A protein surface built from helices and short loops poses a mixed chemical problem: a partner must cover exposed hydrocarbon while satisfying the amides, charges and backbone groups that lie beside it. Such a site was presented by deoxyribose-phosphate aldolase from a candidate division WOR-3 bacterium, and the binder was a nanobody.

Target sequence: MEEIKNFNKYIDHTILRPEATKQEIIQVCQEAIKYNFATCFLPPCYLKLAKEILKDSQVKLGAPISFPFGYQDTEIKVLETKKAIEEGAEEIDMVINISYLKSKEYDKLLEDISRVVEAAKPYGVKVIVETCYLTREEKIKILEIAIKAGCEYIKTSTGFGPKGAELEDIRLFKELAKDKIKIKASGGIRTYLQAKNLIIAGASRIGTSAGVKIMNEYLNLIGREK

Starting nanobody: DVQLVESGGGVVQPGGSLRLSCVASGYKFSYFFMGWYRQAPGKEREKVAHILVDGKTNYADSAKGRFTISRDESKNTVYLQMNSLRPEDTAAYYCRAILVSYLTGYWGQGTLVTVSS

The two are predicted to dock like this:
Amino acid sequence: MEEIKNFNKYIDHTILRPEATKQEIIQVCQEAIKYNFATCFLPPCYLKLAKEILKDSQVKLGAPISFPFGYQDTEIKVLETKKAIEEGAEEIDMVINISYLKSKEYDKLLEDISRVVEAAKPYGVKVIVETCYLTREEKIKILEIAIKAGCEYIKTSTGFGPKGAELEDIRLFKELAKDKIKIKASGGIRTYLQAKNLIIAGASRIGTSAGVKIMNEYLNLIGREK
Amino acid sequence: DVQLVESGGGVVQPGGSLRLSCVASGYKFSYFFMGWYRQAPGKEREKVAHILVDGKTNYADSAKGRFTISRDESKNTVYLQMNSLRPEDTAAYYCRAILVSYLTGYWGQGTLVTVSS
Repeated sequence: MEEIKNFNKYIDHTILRPEATKQEIIQVCQEAIKYNFATCFLPPCYLKLAKEILKDSQVKLGAPISFPFGYQDTEIKVLETKKAIEEGAEEIDMVINISYLKSKEYDKLLEDISRVVEAAKPYGVKVIVETCYLTREEKIKILEIAIKAGCEYIKTSTGFGPKGAELEDIRLFKELAKDKIKIKASGGIRTYLQAKNLIIAGASRIGTSAGVKIMNEYLNLIGREK
Repeated sequence: DVQLVESGGGVVQPGGSLRLSCVASGYKFSYFFMGWYRQAPGKEREKVAHILVDGKTNYADSAKGRFTISRDESKNTVYLQMNSLRPEDTAAYYCRAILVSYLTGYWGQGTLVTVSS
């Protein structure tokens, strides 16, 4: 019964509801500091505020790009990425153009992702592929394209689709990617057991709005230690 | 420097009560996940109770219904109220804290509880 070491640093503590208030954003930042999570992910309009709150902590600031649908024009995604970094983001999660993948517009899809990867340097990009809309063959294809574009992570879900992270998708990505790209699981992750199983399957990061609940479940388990 | 200082141990007759205290310092008390452990002579250290930063509690089966863990944010203190004490409760009792930010664990030096007639 081995619990995840340094579990707090697997957590991207997330608030992306369109109706979230400024006070809720502040609370999420304070929670991320308290538990020393890997990042705080929040609406881009609060990046400057969050940067100030997080400035003396080890918590990095994350921003979603073209979220949640991914079909913004490439030039707009590039501008959005540059603006987010200017305002303090150090981690970038971009939604792919899912329609290009479905339409087999692979050259356009690669160009769209590559432009954002370039715009994000020196920071890495996690590409959100929205696995709930994809066939197995499309998951394999987008993994290949993400590796070719130089993405740091492949990420499963926005959290706004009909399904979130599934173990089988993590296992597929891990088997095929080996060490060429890291994996972030997101969407519908509400318990420590869910997060643990996804990490064991190969995820290196967990995106969740339930970070505090999950962390307290983890702490409760390690508190049983003799 | 995180420090945990236990007090309240002593000698008591079966059926009696004791209240253990542990004062935590060196970091914001609200960041400490707190617990009590005990080690009887010749036995392994075992959990008695813990209390999370959100106030949720958990008890070992041997403590349920007799012991109550609580925390007082204003005094930076965790308590273990021990009622209906039995000879098998005789042990050194240790305060434990986990600083949730870094997942580092700390132990107090212990306080001795003896239950004998």

All structures and outcomes described here were computed, and no affinity was measured. Each mutant was made from, and compared with, the best design so far, called the template. At the outset, the nanobody's binding loops (CDR1, CDR2 and CDR3) and part of its framework spanned two neighbouring regions of the target, one around K34, Y35 and N36 and the other along the C-terminal helix.

The change F33A, in CDR1, was predicted to be tolerated, and the template stayed as it was. The phenyl ring had rested on target L219 and G223, whereas alanine made no lasting contact. Binder D54 gained a hydrogen bond to target N216, which may have offset the loss.

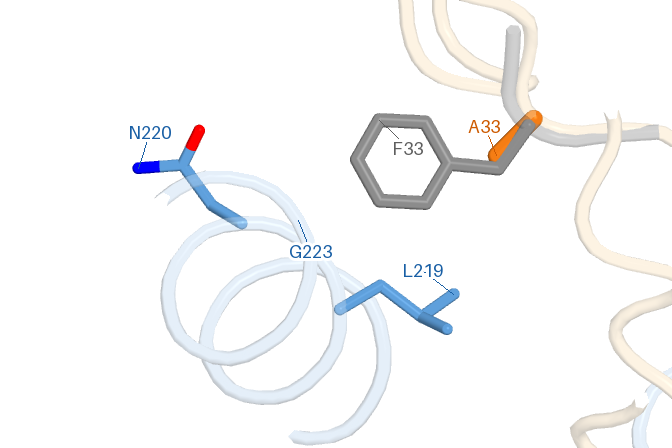
F33A beside target L219, N220 and G223, with the old side chain gray, the new one orange and target residues blue. Dashes in these pictures mark polar contacts in a single prediction; the discussion ignores those that don't recur across predictions.

With S101L, in CDR3, computed binding went down sharply. Serine had hydrogen-bonded through its backbone to target N8 and N36, and had also bonded to the backbone of K34. The mutant could not be placed reliably on the target, so no new contacts were available to explain the drop.

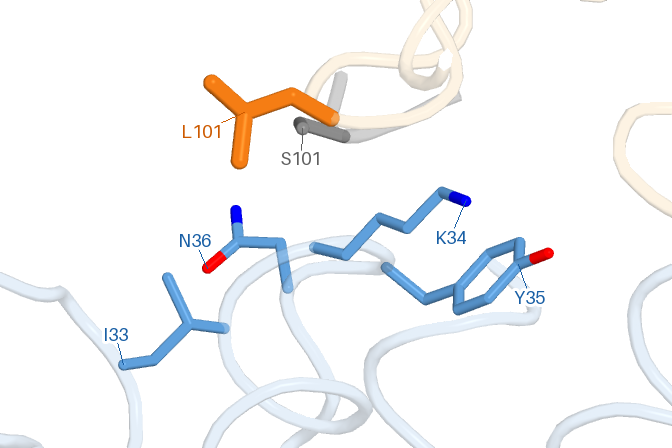
S101L with target I33, K34, Y35 and N36.

S101M, at the same position, came out level in the prediction and was not retained. Methionine gave up the bond to target K34, but kept the backbone bonds to N8 and N36 and lay against N36. Bulk alone therefore seemed not to be leucine's problem; a flexible, unbranched chain may simply have fitted more easily.

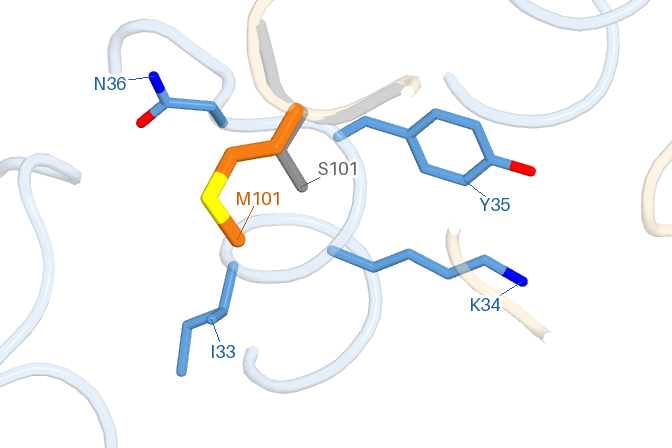
S101M with target I33, K34, Y35 and N36.

The mutant combining K28P in CDR1 with N58D in CDR2 came out ahead in the prediction and became the template. Position 28 had no persistent contact before or after, and position 58 only grazed target N220 in both forms. Elsewhere, binder F33 gained contact with target N220 as L52 lost it, and framework Y37 settled against target G223 and bonded to the backbone of R224. A stiffer loop or a lower positive charge might have helped, but this mutant could not separate the two changes.

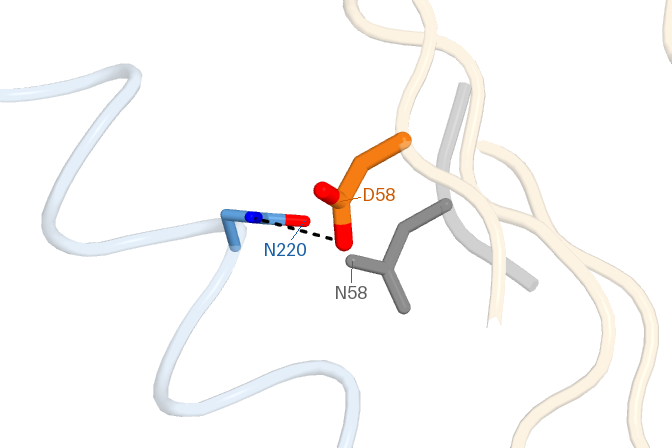
N58D beside target N220.

I98F, in CDR3, was predicted to be severely damaging. Like isoleucine, phenylalanine lay on target L219 and I222. However, binder Y37 lost its hydrogen bond and packing with target G223, and contact with N220 passed from binder F33 back to L52. The larger ring probably disturbed the seating of its neighbours on the helix.

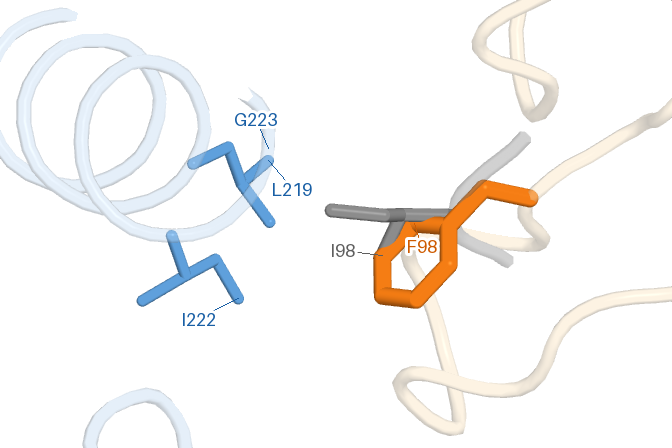
I98F with target L219, I222 and G223.

Computed binding went down when Y31N in CDR1 was paired with V53S in CDR2. Both original side chains had pressed against target K34; afterwards asparagine scarcely reached it, while serine formed a hydrogen bond to it. Lysine has a long hydrocarbon stem, and covering it may have been worth more than an exposed polar bond.

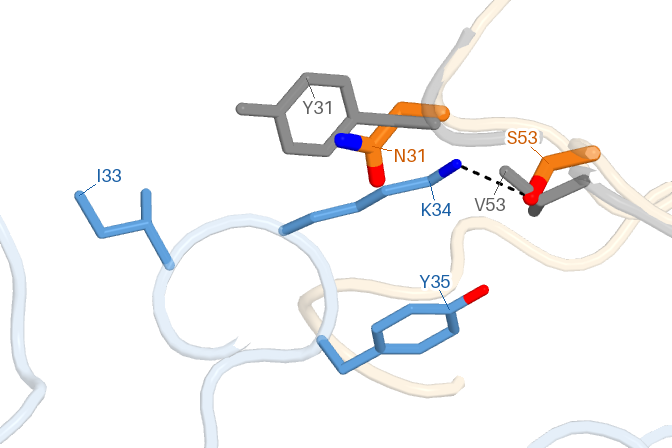
Y31N and V53S with target I33, K34 and Y35.

The I98M mutant came out behind in the prediction. Methionine held on to target I222 but lost L219, and binder Y37 no longer leaned on target G223, although L52 regained N220. The compact, β-branched isoleucine apparently bridged the two hydrophobic residues better than a flexible chain did.

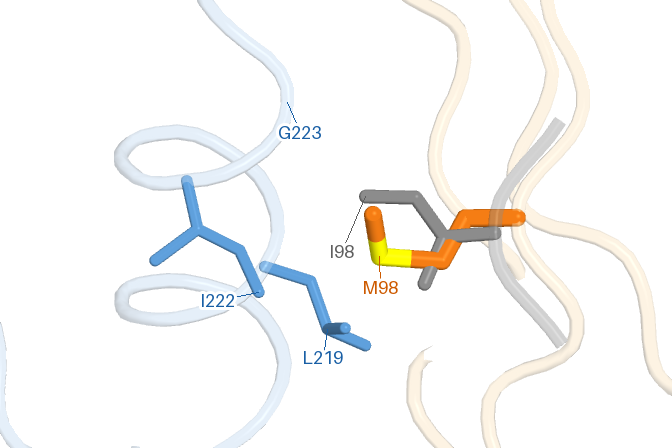
I98M with target L219, I222 and G223.

L52M, in CDR2, was predicted to be advantageous and was carried forward. Leucine had covered only target N216, whereas methionine covered both N216 and N220. These asparagines lay one helical turn apart, a distance that the longer side chain seemed better able to span.

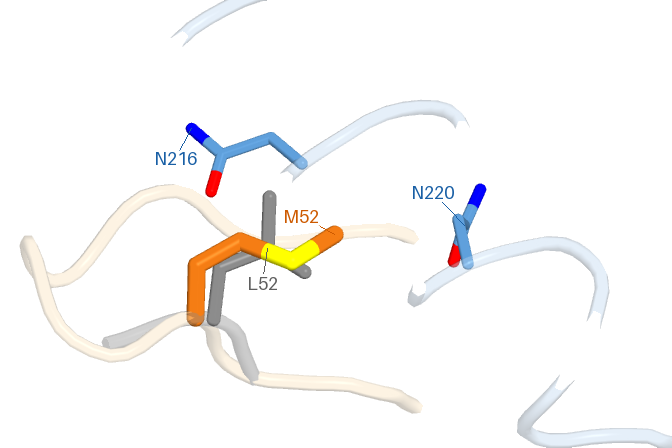
L52M beside target N216 and N220.

Together, S30Q in CDR1 and I98L in CDR3 sent computed binding down. Position 30 lost its backbone hydrogen bond to target K34. Leucine at 98 touched target I222, G223 and K226 but left L219, and binder Y37 lost its bond to the G223 backbone. New bonds from binder R45 and R96 to target R224, and contact between binder V53 and target Y35, evidently did not compensate. The loss of L219 recalled I98M, though either change could have been responsible.

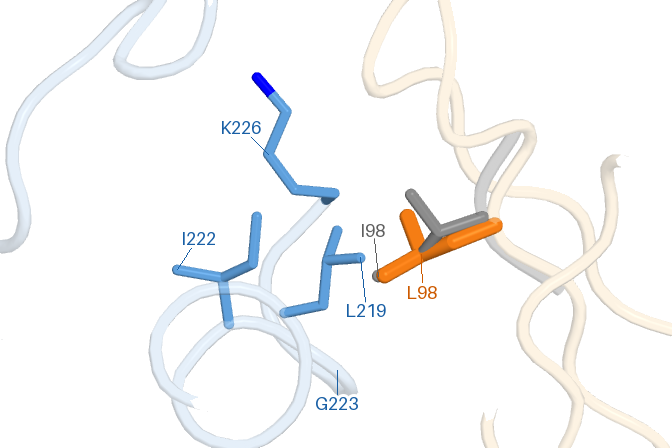
I98L with target L219, I222, G223 and K226.

The CDR3 pair S101T and Y102F left computed binding about where it was, and the template stood. Threonine, which preserves a hydroxyl, kept hydrogen bonds to target K34 and N36 and added packing on N36, but lost the bond to N8. Either aromatic residue at 102 merely brushed target N36 and Q58, so the tyrosine hydroxyl probably had little to do.

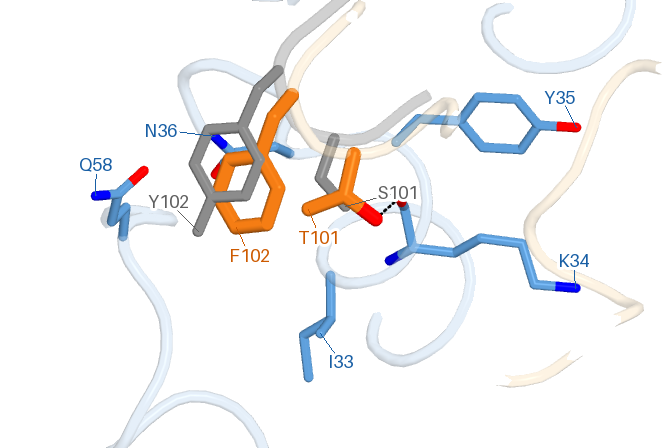
S101T and Y102F with target I33, K34, Y35, N36 and Q58.

V100P, in CDR3, came out far behind in the prediction. Valine had joined both regions of the site by touching target K34, Y35 and L219, and proline let go of K34. Binder M52, D54 and I98 also lost contacts with target N220, N216 and I222, respectively. Such widespread losses suggested that proline's constrained backbone had shifted the fit of the whole binder.

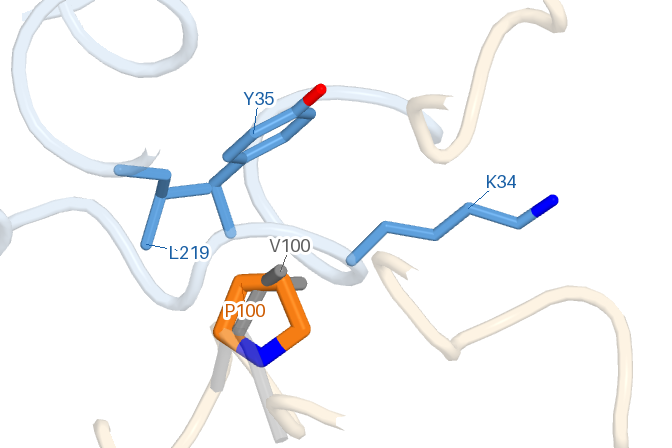
V100P with target K34, Y35 and L219.

S30D was predicted to be tolerated, but was not adopted. Aspartate kept the backbone hydrogen bond to target K34 and added a salt bridge to it. On an exposed surface, an ion pair often only repays the cost of removing water from its charges, which may have been the case here.

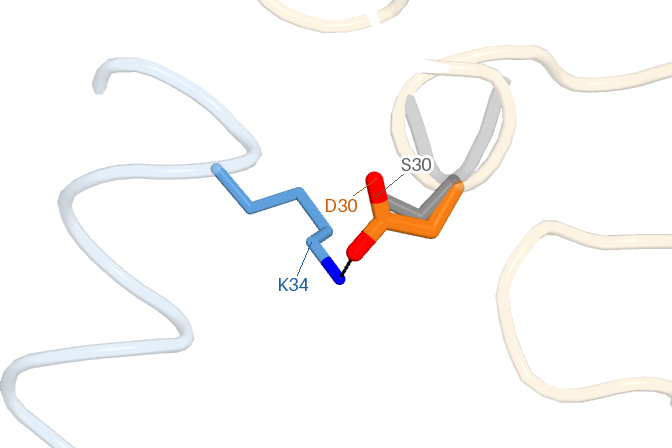
S30D beside target K34.

A mutant carrying F33A and S101N drew level in the prediction, leaving the template unchanged. The ring's contacts with target L219, N220 and G223 shrank to a glancing touch on L219, onto which binder M52 now extended. Asparagine at 101 kept the backbone bonds to target N8 and N36 but not the bond to K34. Meanwhile binder S30 gained a bond to target K34, and binder V53 moved from K34 to Y35. Neighbouring residues again appeared to make up for the missing ring.

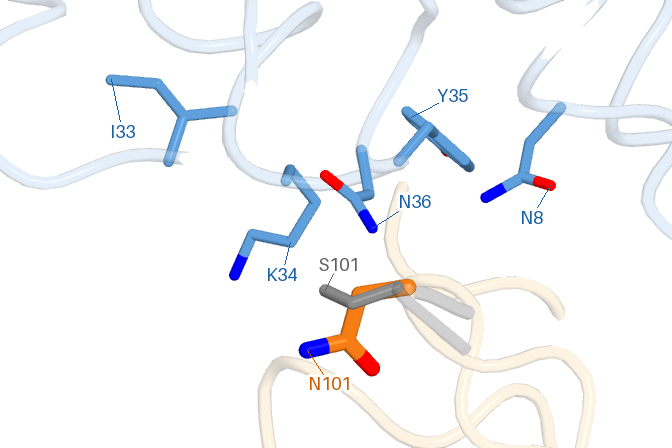
S101N with target N8, I33, K34, Y35 and N36.

With V53P, in CDR2, computed binding went up, and this mutant became the template. Valine had rested on target K34, whereas proline only skimmed K34 and Y35. The adjacent M52 gained target L219, while binder F33 lost N220 and R96 lost a bond to the backbone of target E225. These contacts did not readily explain the gain; proline may have held CDR2 in a favorable shape.

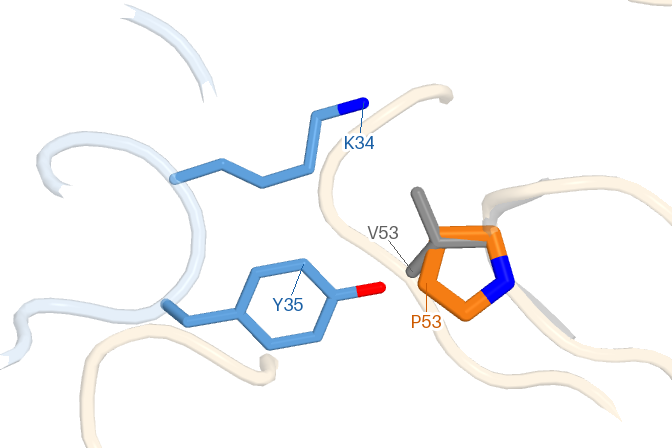
V53P beside target K34 and Y35.

The change Y31D was predicted to be highly damaging. Tyrosine had lain against target K34, but aspartate found no stable contact despite its complementary charge. Binder S101 also lost a bond to the K34 backbone, although R96 gained bonds to the backbone of target I222 and E225. At this position, the lysine seemed to favor a broad ring over a short carboxylate.

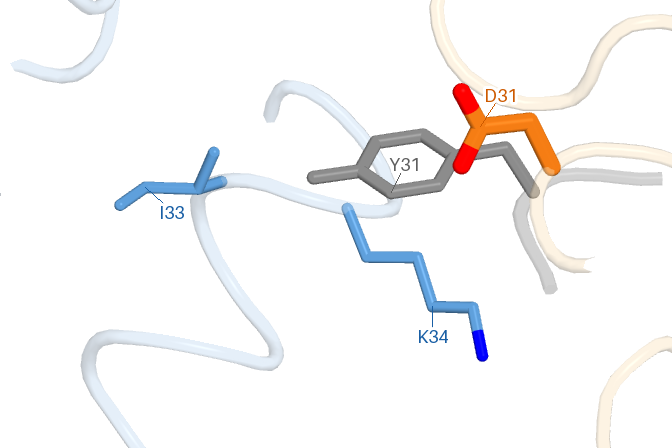
Y31D beside target I33 and K34.

D58N, which restored the starting residue, fell far behind in the prediction. In this template, aspartate both hydrogen-bonded to and sat against target N220, whereas asparagine hardly reached N220 or R224. Binder Y37 lost its hold on target R224 and I98 lost L219, though L103 gained M215. Since the two side chains are nearly identical in shape, the carboxylate itself appeared to matter, and it may also have driven the earlier gain made alongside K28P.

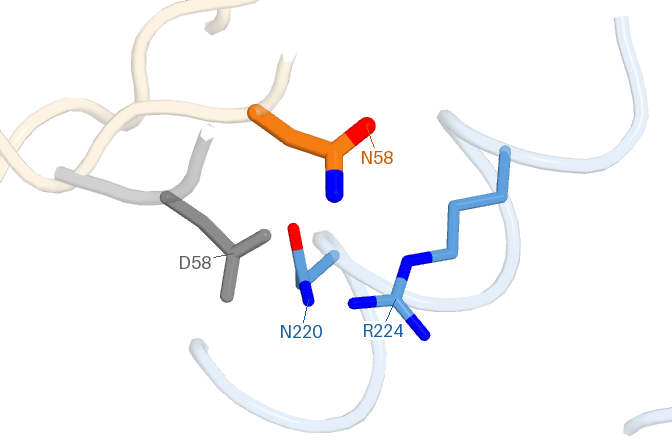
D58N beside target N220 and R224.

When D54I in CDR2 was combined with S101D in CDR3, computed binding went down steeply. In the template, D54 had bonded to target N216, and S101 to target N8, K34 and N36. No dependable bound arrangement emerged for the mutant. Removing a polar partner and placing a charge near backbone carbonyls were both plausible causes, but could not be told apart.

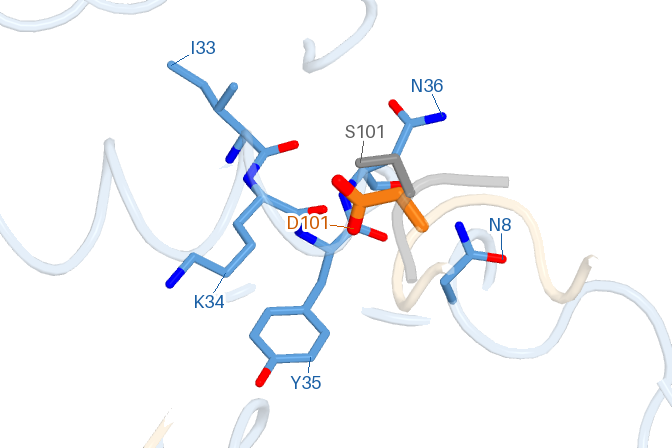
S101D, laid onto the template's pose, with target N8, I33, K34, Y35 and N36.

The best design overall carried K28P, L52M, V53P and N58D. It came out far ahead of the starting nanobody in the prediction, and its interface was modelled with confidence.

Final nanobody: DVQLVESGGGVVQPGGSLRLSCVASGYPFSYFFMGWYRQAPGKEREKVAHIMPDGKTDYADSAKGRFTISRDESKNTVYLQMNSLRPEDTAAYYCRAILVSYLTGYWGQGTLVTVSS

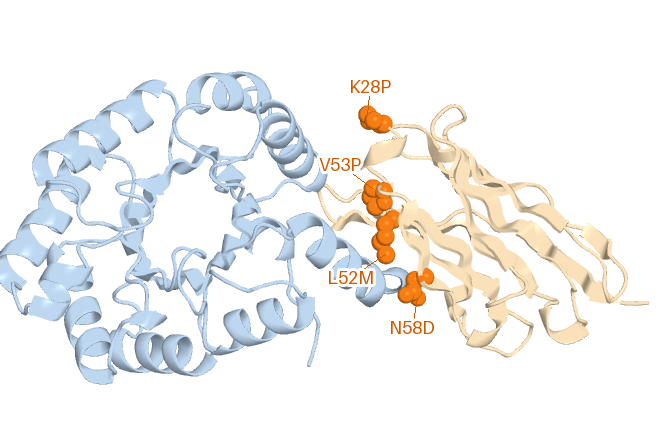
The whole final complex, with the target pale blue, the binder pale orange and the side chains that differ from the start as orange spheres.

Along the target's C-terminal helix, the predictions favored isoleucine at binder position 98 over L219 and I222, a long, flexible methionine at 52 across N216, L219 and N220, and proline next to it at 53. Aspartate at 58 was preferred as a partner for target N220. Binder H50 and D54 added hydrogen bonds to the helix asparagines, while Y37, R45 and R96 held the end of the target chain, although none of these was tested alone.

Around target K34, the predictions favored packing by tyrosine at binder position 31 and valine at 100, with a residue at 101 that preserved the backbone bond to target N36. Serine, threonine, asparagine and methionine all served there, and the ring at 33 and a salt bridge from 30 were optional. The models argued against phenylalanine or methionine at 98, proline at 100, leucine at 101, asparagine at 58, and a short polar side chain in place of the ring at 31.